Scientist: The target is a DUF4131 domain-containing protein from unclassified Deltaproteobacteria: MKRLLLLLCVACTLLSYSCASENEYYSYDYLKNDYEQVAVVASVDIKEVKAVGSIGDKDAGYVRYLIRCQVIEPFKGDIKSNQTIEYYSVAEKGYDPEGYRGNKIVFLSSLFDKHKGGWFLNELENSSRPASKAIIKKMRKIKKQAEEK

The starting design is a helical minibinder: SALEALFDTLEDIADDMPEADFTEEQGYAILKQLQAAKKSEEFKQLSMKQQRAIYNFNTFLLLAVDEGDMAEAYQAVVNFVKEFKKLVEEEAQ

Computed backbone of the complex, before any changes:
């Protein structure tokens, strides 16, 4: 058996014994994990969603979207309330881009584009959350704790 | 499972394939396997850090393959296999 498969089997066994069956996607720990990995975190109002590329074939393809939004509340990064920012996001073909719209919390990595020679913001896959009061409260707590360190 | 098939593919590449032999077709094949793996029940049982590592690998691989940079795509595979093993080992302690 390959070493990675063996390690994965052990991890799956351990997770089965210790894993809570609760939906943790909105938990403090999940939000904090995403927060720590990126350059920009904010609640935003999505203004425009535009398909700008198609990657791969129709069976395993992706669409790249350019998203323009207005910052409502910054949590991380050199951004301000009411600022307009743009970022990219990829979704599998067949995803309804209207699903991007609304008030969201977004988690954006700063990546380097070798061809154009500039930095751009790219959304972590499966990271955006609705900008509910409960999630915003958790984000404010995460920000406050990060600033105290 | 789809997750096991993915890791079997990635380990074969990281262990046995020279960088020069890695192709665009293989990159897209891995991206297809990633789509299936992320929907699997086994994926849902991974830790949050393990899930995020797989999502991040998907993004890096996708961008490298789309740019036609197969050397970067190959290195993303090798680095992911190495770093994911470390992550699993650390979480087992």
């Amino acid at each position: 058996m390959k070493r990675l498969l063996l390690l994965l089997c052990v991890a799956c066994t351990l997770l089965s014994y210790s894993c809570a069956s609760e939906n943790e996607y909105y938990s403090y720990d999940y939000l904090k994990n995403d927060y720590e990995q990126v350059a920009v975190v904010a609640s935003v109002d999505i203004k425009e969603v535009k398909a700008v590329g198609s990657i791969g074939d129709k069976d395993a393809g992706y669409v790249r979207y350019l998203i323009r939004c207005q910052v409502i509340e910054p949590f991380k990064g050199d951004i301000k309330s009411n600022q307009t920012i743009e970022y990219y996001s990829v979704a599998e073909k067949g995803y309804d881009p209207e699903g991007y719209r609304g008030n969201k919390i977004v988690f954006l990595s700063s990546l380097f584009d070798k061809h154009k020679g500039g930095w751009f913001l790219n959304e972590l896959e499966n990271s955006s959350r609705p900008a509910s009061k409960a999630i915003i409260k958790k984000m404010r707590k995460i920000k406050k704790q990060a600033e105290e360190k | 499972s789809a997750l096991e098939a993915l890791f079997d593919t990635l380990e074969d590449i990281a262990d046995d394939m020279p960088e020069a032999d890695f192709t665009e077709e293989q990159g897209y094949a891995i991206l297809k396997q990633l789509q299936a793996a992320k929907k699997s029940e086994e994926f849902k049982q991974l830790s949050m850090k393990q899930q995020r590592a797989i999502y991040n690998f998907n993004t890096f691989l996708l961008l490298a393959v789309d740019e036609g940079d197969m050397a970067e795509a190959y290195q993303a595979v090798v680095n992911f296999v190495k770093e994911f093993k470390k992550l699993v080992e650390e979480e087992a302690q």

How does it sit?

Colleague: Mostly on helices 2 and 4, which cover the target's I55, Y62 and V90 and form salt bridges with its D34, E92 and E125. All structures and binding changes here come from prediction, not from laboratory measurement.

Scientist: Binder K32 rests on target A60, Q35 hydrogen-bonds to the target's A60 and G61 backbone, and E89 has no steady partner. K32N+Q35L+E89P: good idea or bad idea?

Colleague: Neither, really; predicted binding holds steady. L35 cannot make those hydrogen bonds but packs against target G61, Y62 and E92, which may compensate.

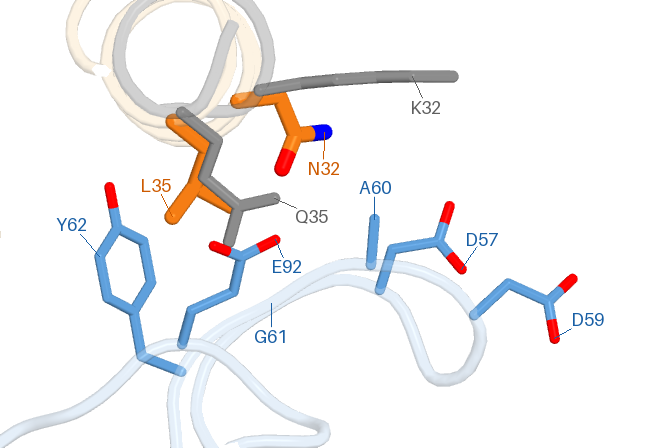
Q35L and K32N near target A60, G61, Y62 and E92, with old side chains gray, new ones orange and target residues blue. Throughout, dashed lines are the polar contacts of just the one model drawn; the text goes by what most predictions agree on, which may be fewer bonds.

Scientist: Binder E11 touches target K2, Q45 is free, and R52 pairs with target D34 and bonds to the E125 and N126 backbone. Is E11Q+Q45E+R52M a gain in affinity?

Colleague: No, predicted affinity falls sharply. M52 fills the same site without the salt bridge or hydrogen bonds, the likeliest cause among the three replacements.

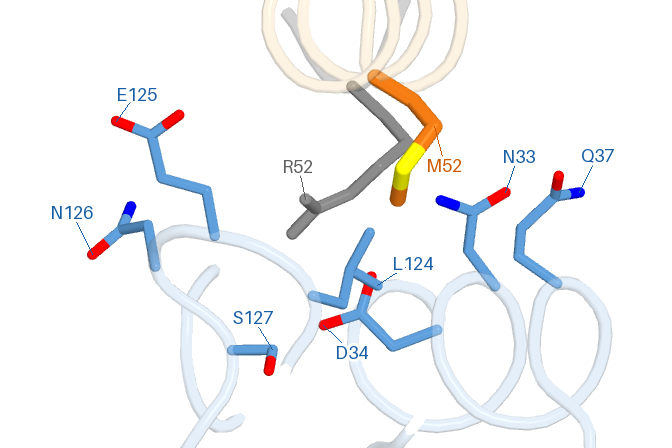
R52M beside target D34, Q37, E125 and N126.

Scientist: Binder F7 has no steady contact, E11 touches target K2, and D69 pairs with target K114. Might F7Y+E11R+D69N make a weaker binder?

Colleague: Not weaker, just equivalent in the model. Y7 and R11 find no partners and N69 only grazes K114, so that salt bridge seems dispensable.

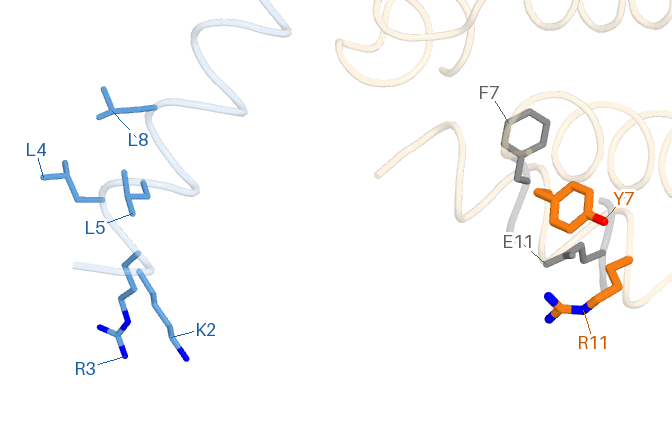
E11R and F7Y near target K2, R3, L4 and L5.

Scientist: Binder Y28 lies against target G56, while K44 and K85 engage nothing steadily. Is Y28L+K44R+K85E stronger than the running best?

Colleague: Yes, it is predicted stronger and becomes the running best. E85 pairs with target R3 and packs on L4 and L7, and binder F7 and E11 settle against that same N-terminal stretch. Reversing the charge plausibly suits this basic segment, though L28 and R44, both making only glancing contacts, could contribute.

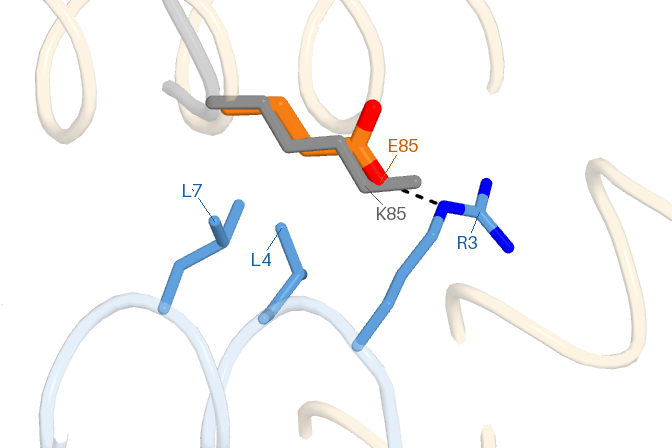
K85E with target R3, L4 and L7.

Scientist: Binder E11 now bonds to the target's R3 and L4 backbone, L31 rests on target Y62, and V81 brushes target R3 and L4. E11I+L31Y+V81L: good or bad for binding?

Colleague: Bad; predicted binding drops steeply. The binder shifts, I11 lacks the hydrogen bonds, and Y31 reaches target I55 but loses a backbone bond to Y62. Extra bulk at 31 or 81 may force the move.

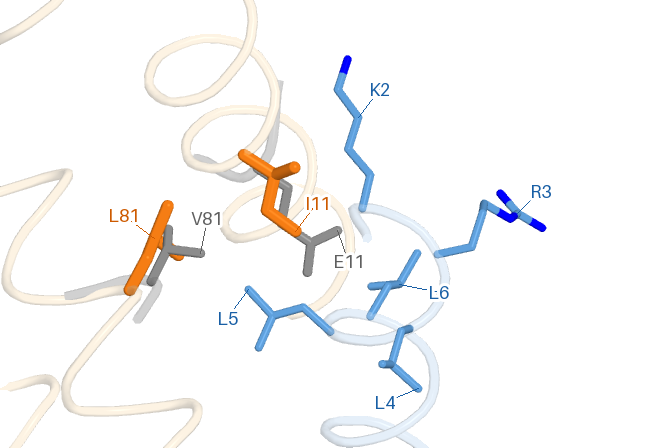
E11I and V81L near target K2, R3, L4 and L5.

Scientist: Binder R52 pairs with target D34, E67 touches target H115, and E85 pairs with target R3. Does R52Y+E67S+E85L improve affinity?

Colleague: No, expected affinity is much lower. Y52 bonds to target Q37 and S109, and S67 to H115, but both salt bridges go. Like methionine, tyrosine cannot balance D34's charge, which points again to R52.

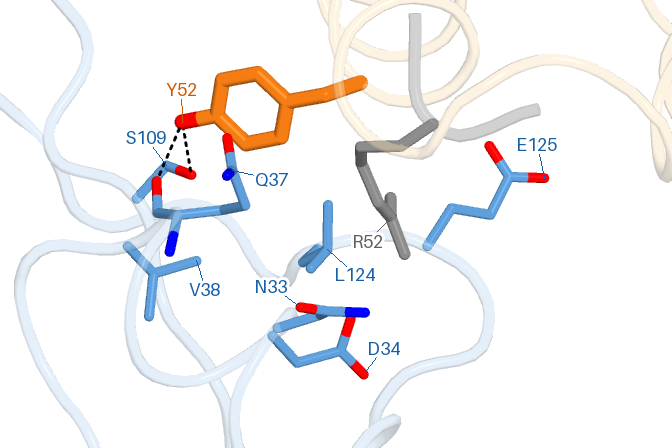
R52Y among target D34, Q37, S109 and L124.

Scientist: Binder E11 holds the target's N-terminal backbone, D12 pairs with target K2, and E89 touches target L7. I wonder whether E11M+D12N+E89M weakens binding.

Colleague: It is predicted to be equivalent. M11 still packs on target R3 and L4, while N12 and M89 disengage. These peripheral polar contacts apparently add little.

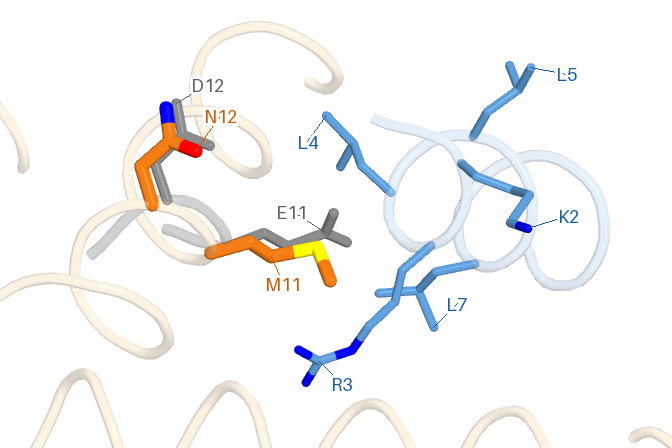
E11M and D12N near target K2, R3 and L4.

Scientist: Binder F7 lies on target L4, L5 and L8, R44 skims target C19 and A20, and Y55 packs and hydrogen-bonds at target N126. Is F7M+R44Y+Y55I stronger than the running best?

Colleague: No, far weaker in the model. M7 keeps target L4 and L8, Y44 is free, and I55 retains only target E125. Losing tyrosine's reach and hydroxyl at 55 is a plausible, unproven cause.

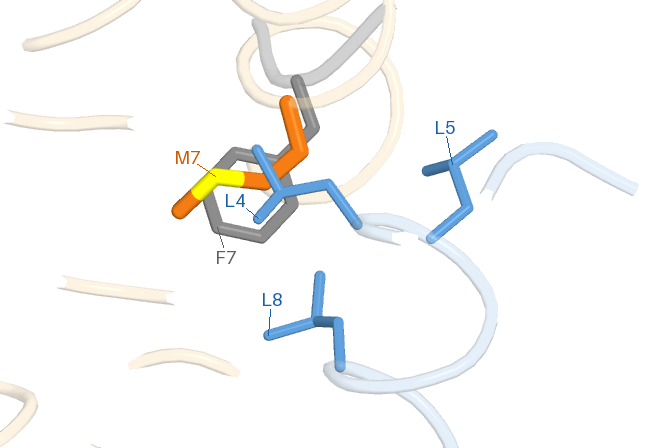
F7M against target L4, L5 and L8.

Scientist: Binder L31 rests on target Y62, R44 skims the target, and L62 covers target I55, Y62 and V90. L31R+R44E+L62I: good idea or bad?

Colleague: Bad; predicted binding drops. R31 leaves target Y62 for backbone bonds to I55 and A60, while binder I62 keeps leucine's partners and E44 hardly engages. A charge may suit this hydrophobic patch poorly.

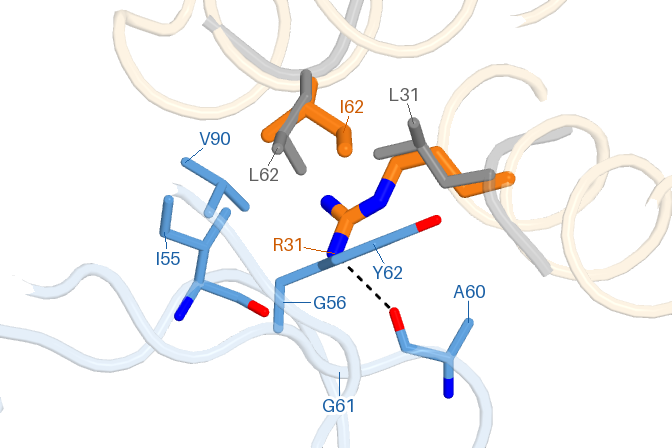
L62I and L31R around target I55, A60, Y62 and V90.

Scientist: Binder L62 covers that patch, D66 touches target I55, and E72 pairs with target K114. Is L62A+D66L+E72D a gain in affinity?

Colleague: Yes, predicted affinity improves, making this the running best. L66 packs on target S54, I55 and R64, A62 makes only light contact, and D72 keeps the salt bridge. Leucine probably suits I55 better than aspartate does, and alanine may make room, but their effects cannot be separated.

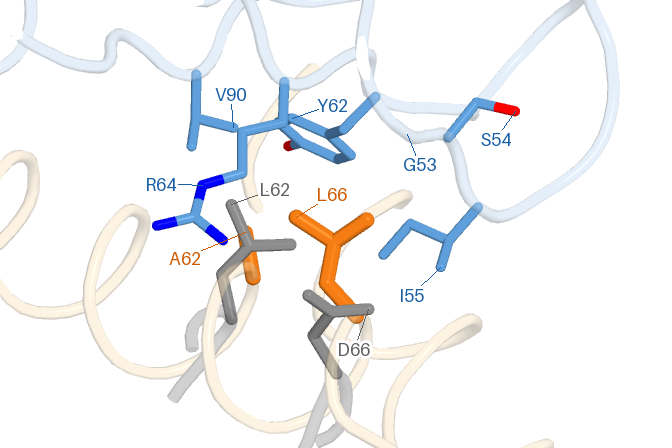
D66L and L62A by target S54, I55, Y62, R64 and V90.

Scientist: Binder S1 is free, F7 lies on the target's N-terminal leucines, and E85 pairs with target R3. Would S1N+F7L+E85I weaken binding?

Colleague: No, modelled binding is equivalent. N1 stays free, and L7 and I85 merely brush target L6. So even the E85 salt bridge looks optional in this design.

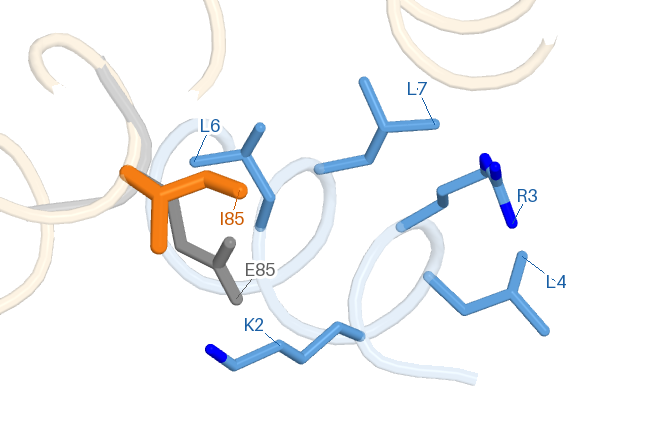
E85I near target R3, L4, L6 and L7.

Scientist: Binder F60 packs on target L111, A62 lightly meets the I55 patch, and E89 touches target L7. Is F60L+A62G+E89L stronger than the running best?

Colleague: No, it is predicted far weaker. L60 loses target L111, G62 only grazes target I55, and L89 keeps its contact. Glycine may loosen helix 4, and binder K38 and R52 each lose a polar contact.

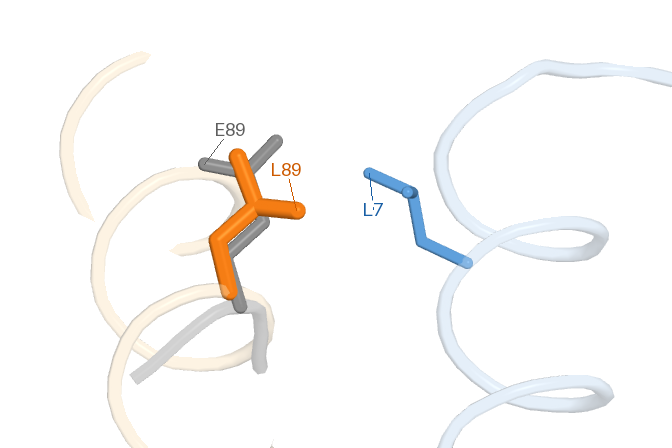
E89L beside target L7.

Scientist: Binder E11 holds the target's N-terminal backbone, F60 meets target L111, and F84 meets target L8. E11K+F60L+F84H: good or bad?

Colleague: Neither; expected binding holds steady, although all three lose their contacts. With F60L tolerated here, A62G becomes the stronger suspect in the previous design.

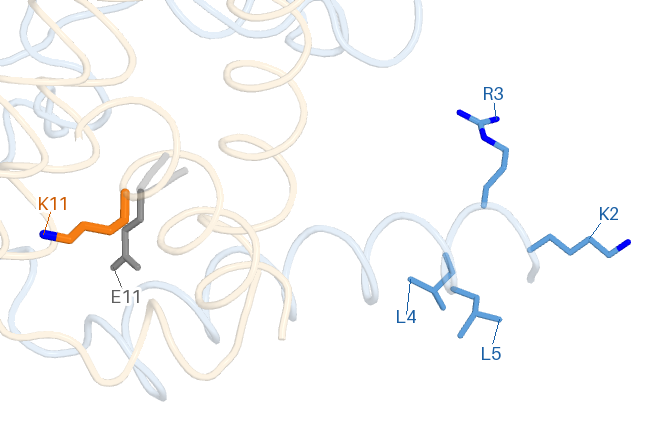
E11K near target K2, R3, L4 and L5.

Scientist: Binder F7 and E11 meet the target's N-terminus, and K38 pairs with target E92 and E125. Does F7N+E11M+K38S raise affinity?

Colleague: No, it greatly reduces predicted affinity. N7 only skims the leucines, M11 keeps target R3, and S38 reaches neither glutamate. Since E11M is tolerated elsewhere, I suspect the lost positive charge, though a polar residue at 7 may also cost.

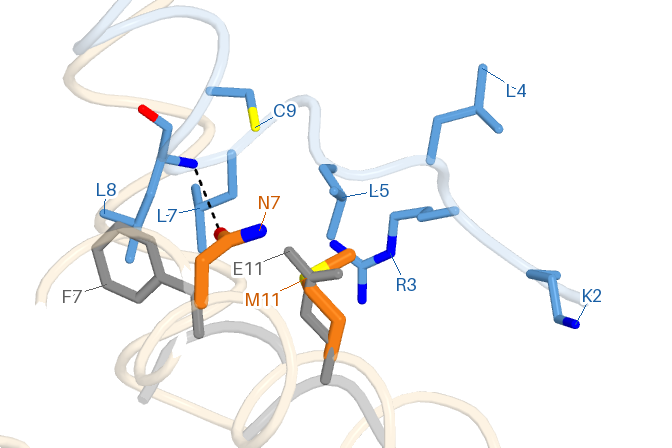
E11M and F7N along target R3, L4, L5 and L7.

Scientist: Binder F7 packs on the leucines, Q35 bonds to the target's A60 and G61 backbone, and K38 bridges the glutamates. Might F7W+Q35S+K38E make a weaker binder?

Colleague: Yes, a much weaker one by prediction. The binder shifts, W7 just brushes target R3, and S35 bonds to target E92 instead. E38 sits near target E125, where repulsion probably contributes.

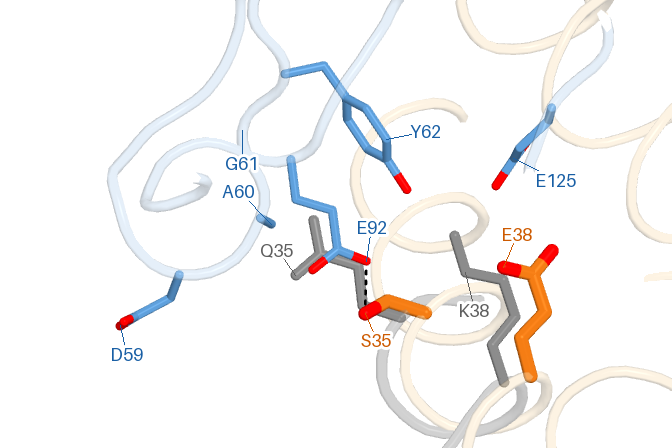
Q35S and K38E near target A60, G61, E92 and E125.

Scientist: Binder F7 lies on the leucines, Q50 grazes target L8, and E67 pairs with target R64. Is F7L+Q50A+E67D stronger than the running best?

Colleague: No, computed binding is equivalent. L7 keeps target L4 and L8, A50 is free, and D67 loses R64 but retains target H115. These edge positions seem forgiving.

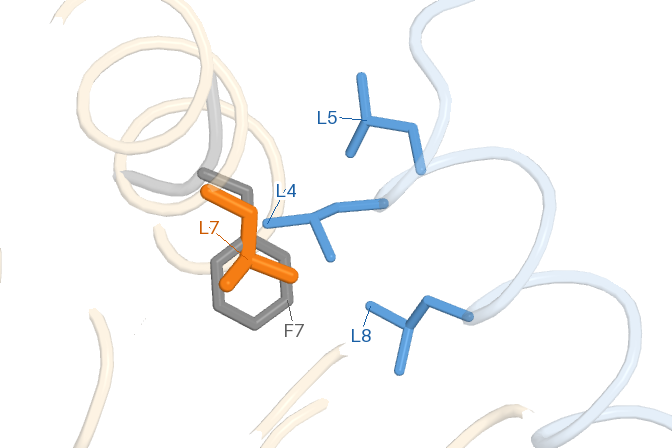
F7L against target L4, L5 and L8.

Scientist: Which design is best overall?

Colleague: The one carrying Y28L+K44R+K85E and L62A+D66L+E72D, predicted to bind far better than the start, with a confidently modelled interface: SALEALFDTLEDIADDMPEADFTEEQGLAILKQLQAAKKSEEFRQLSMKQQRAIYNFNTFLALAVLEGDMADAYQAVVNFVKEFEKLVEEEAQ

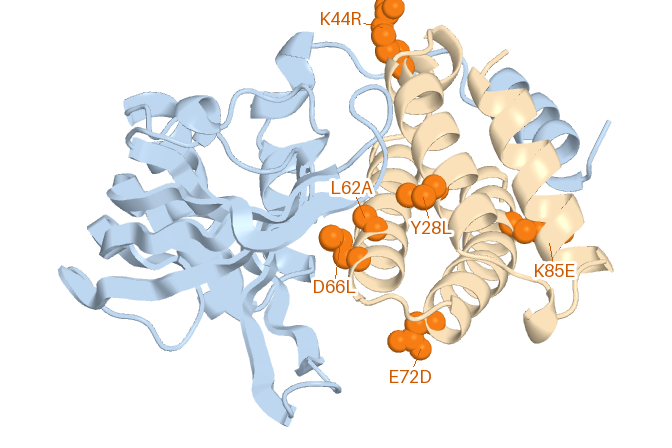
The final complex, target pale blue and binder pale orange, with side chains that differ from the start as orange spheres.

Scientist: So what does this target want?

Colleague: The predictions favor binder R52 facing target D34, K38 facing target E92 and E125, and Y55 against target N126. Around the target's I55 patch, they favor leucine at binder 31 and 66, with alanine at 62. Contacts with the target's N-terminus are more negotiable, especially at binder 11. Because replacements come in groups, each assignment is an inference, but the predictions argue against removing the positive charge at 38 or 52, shrinking Y55, putting tyrosine or arginine at 31, or placing glycine at 62.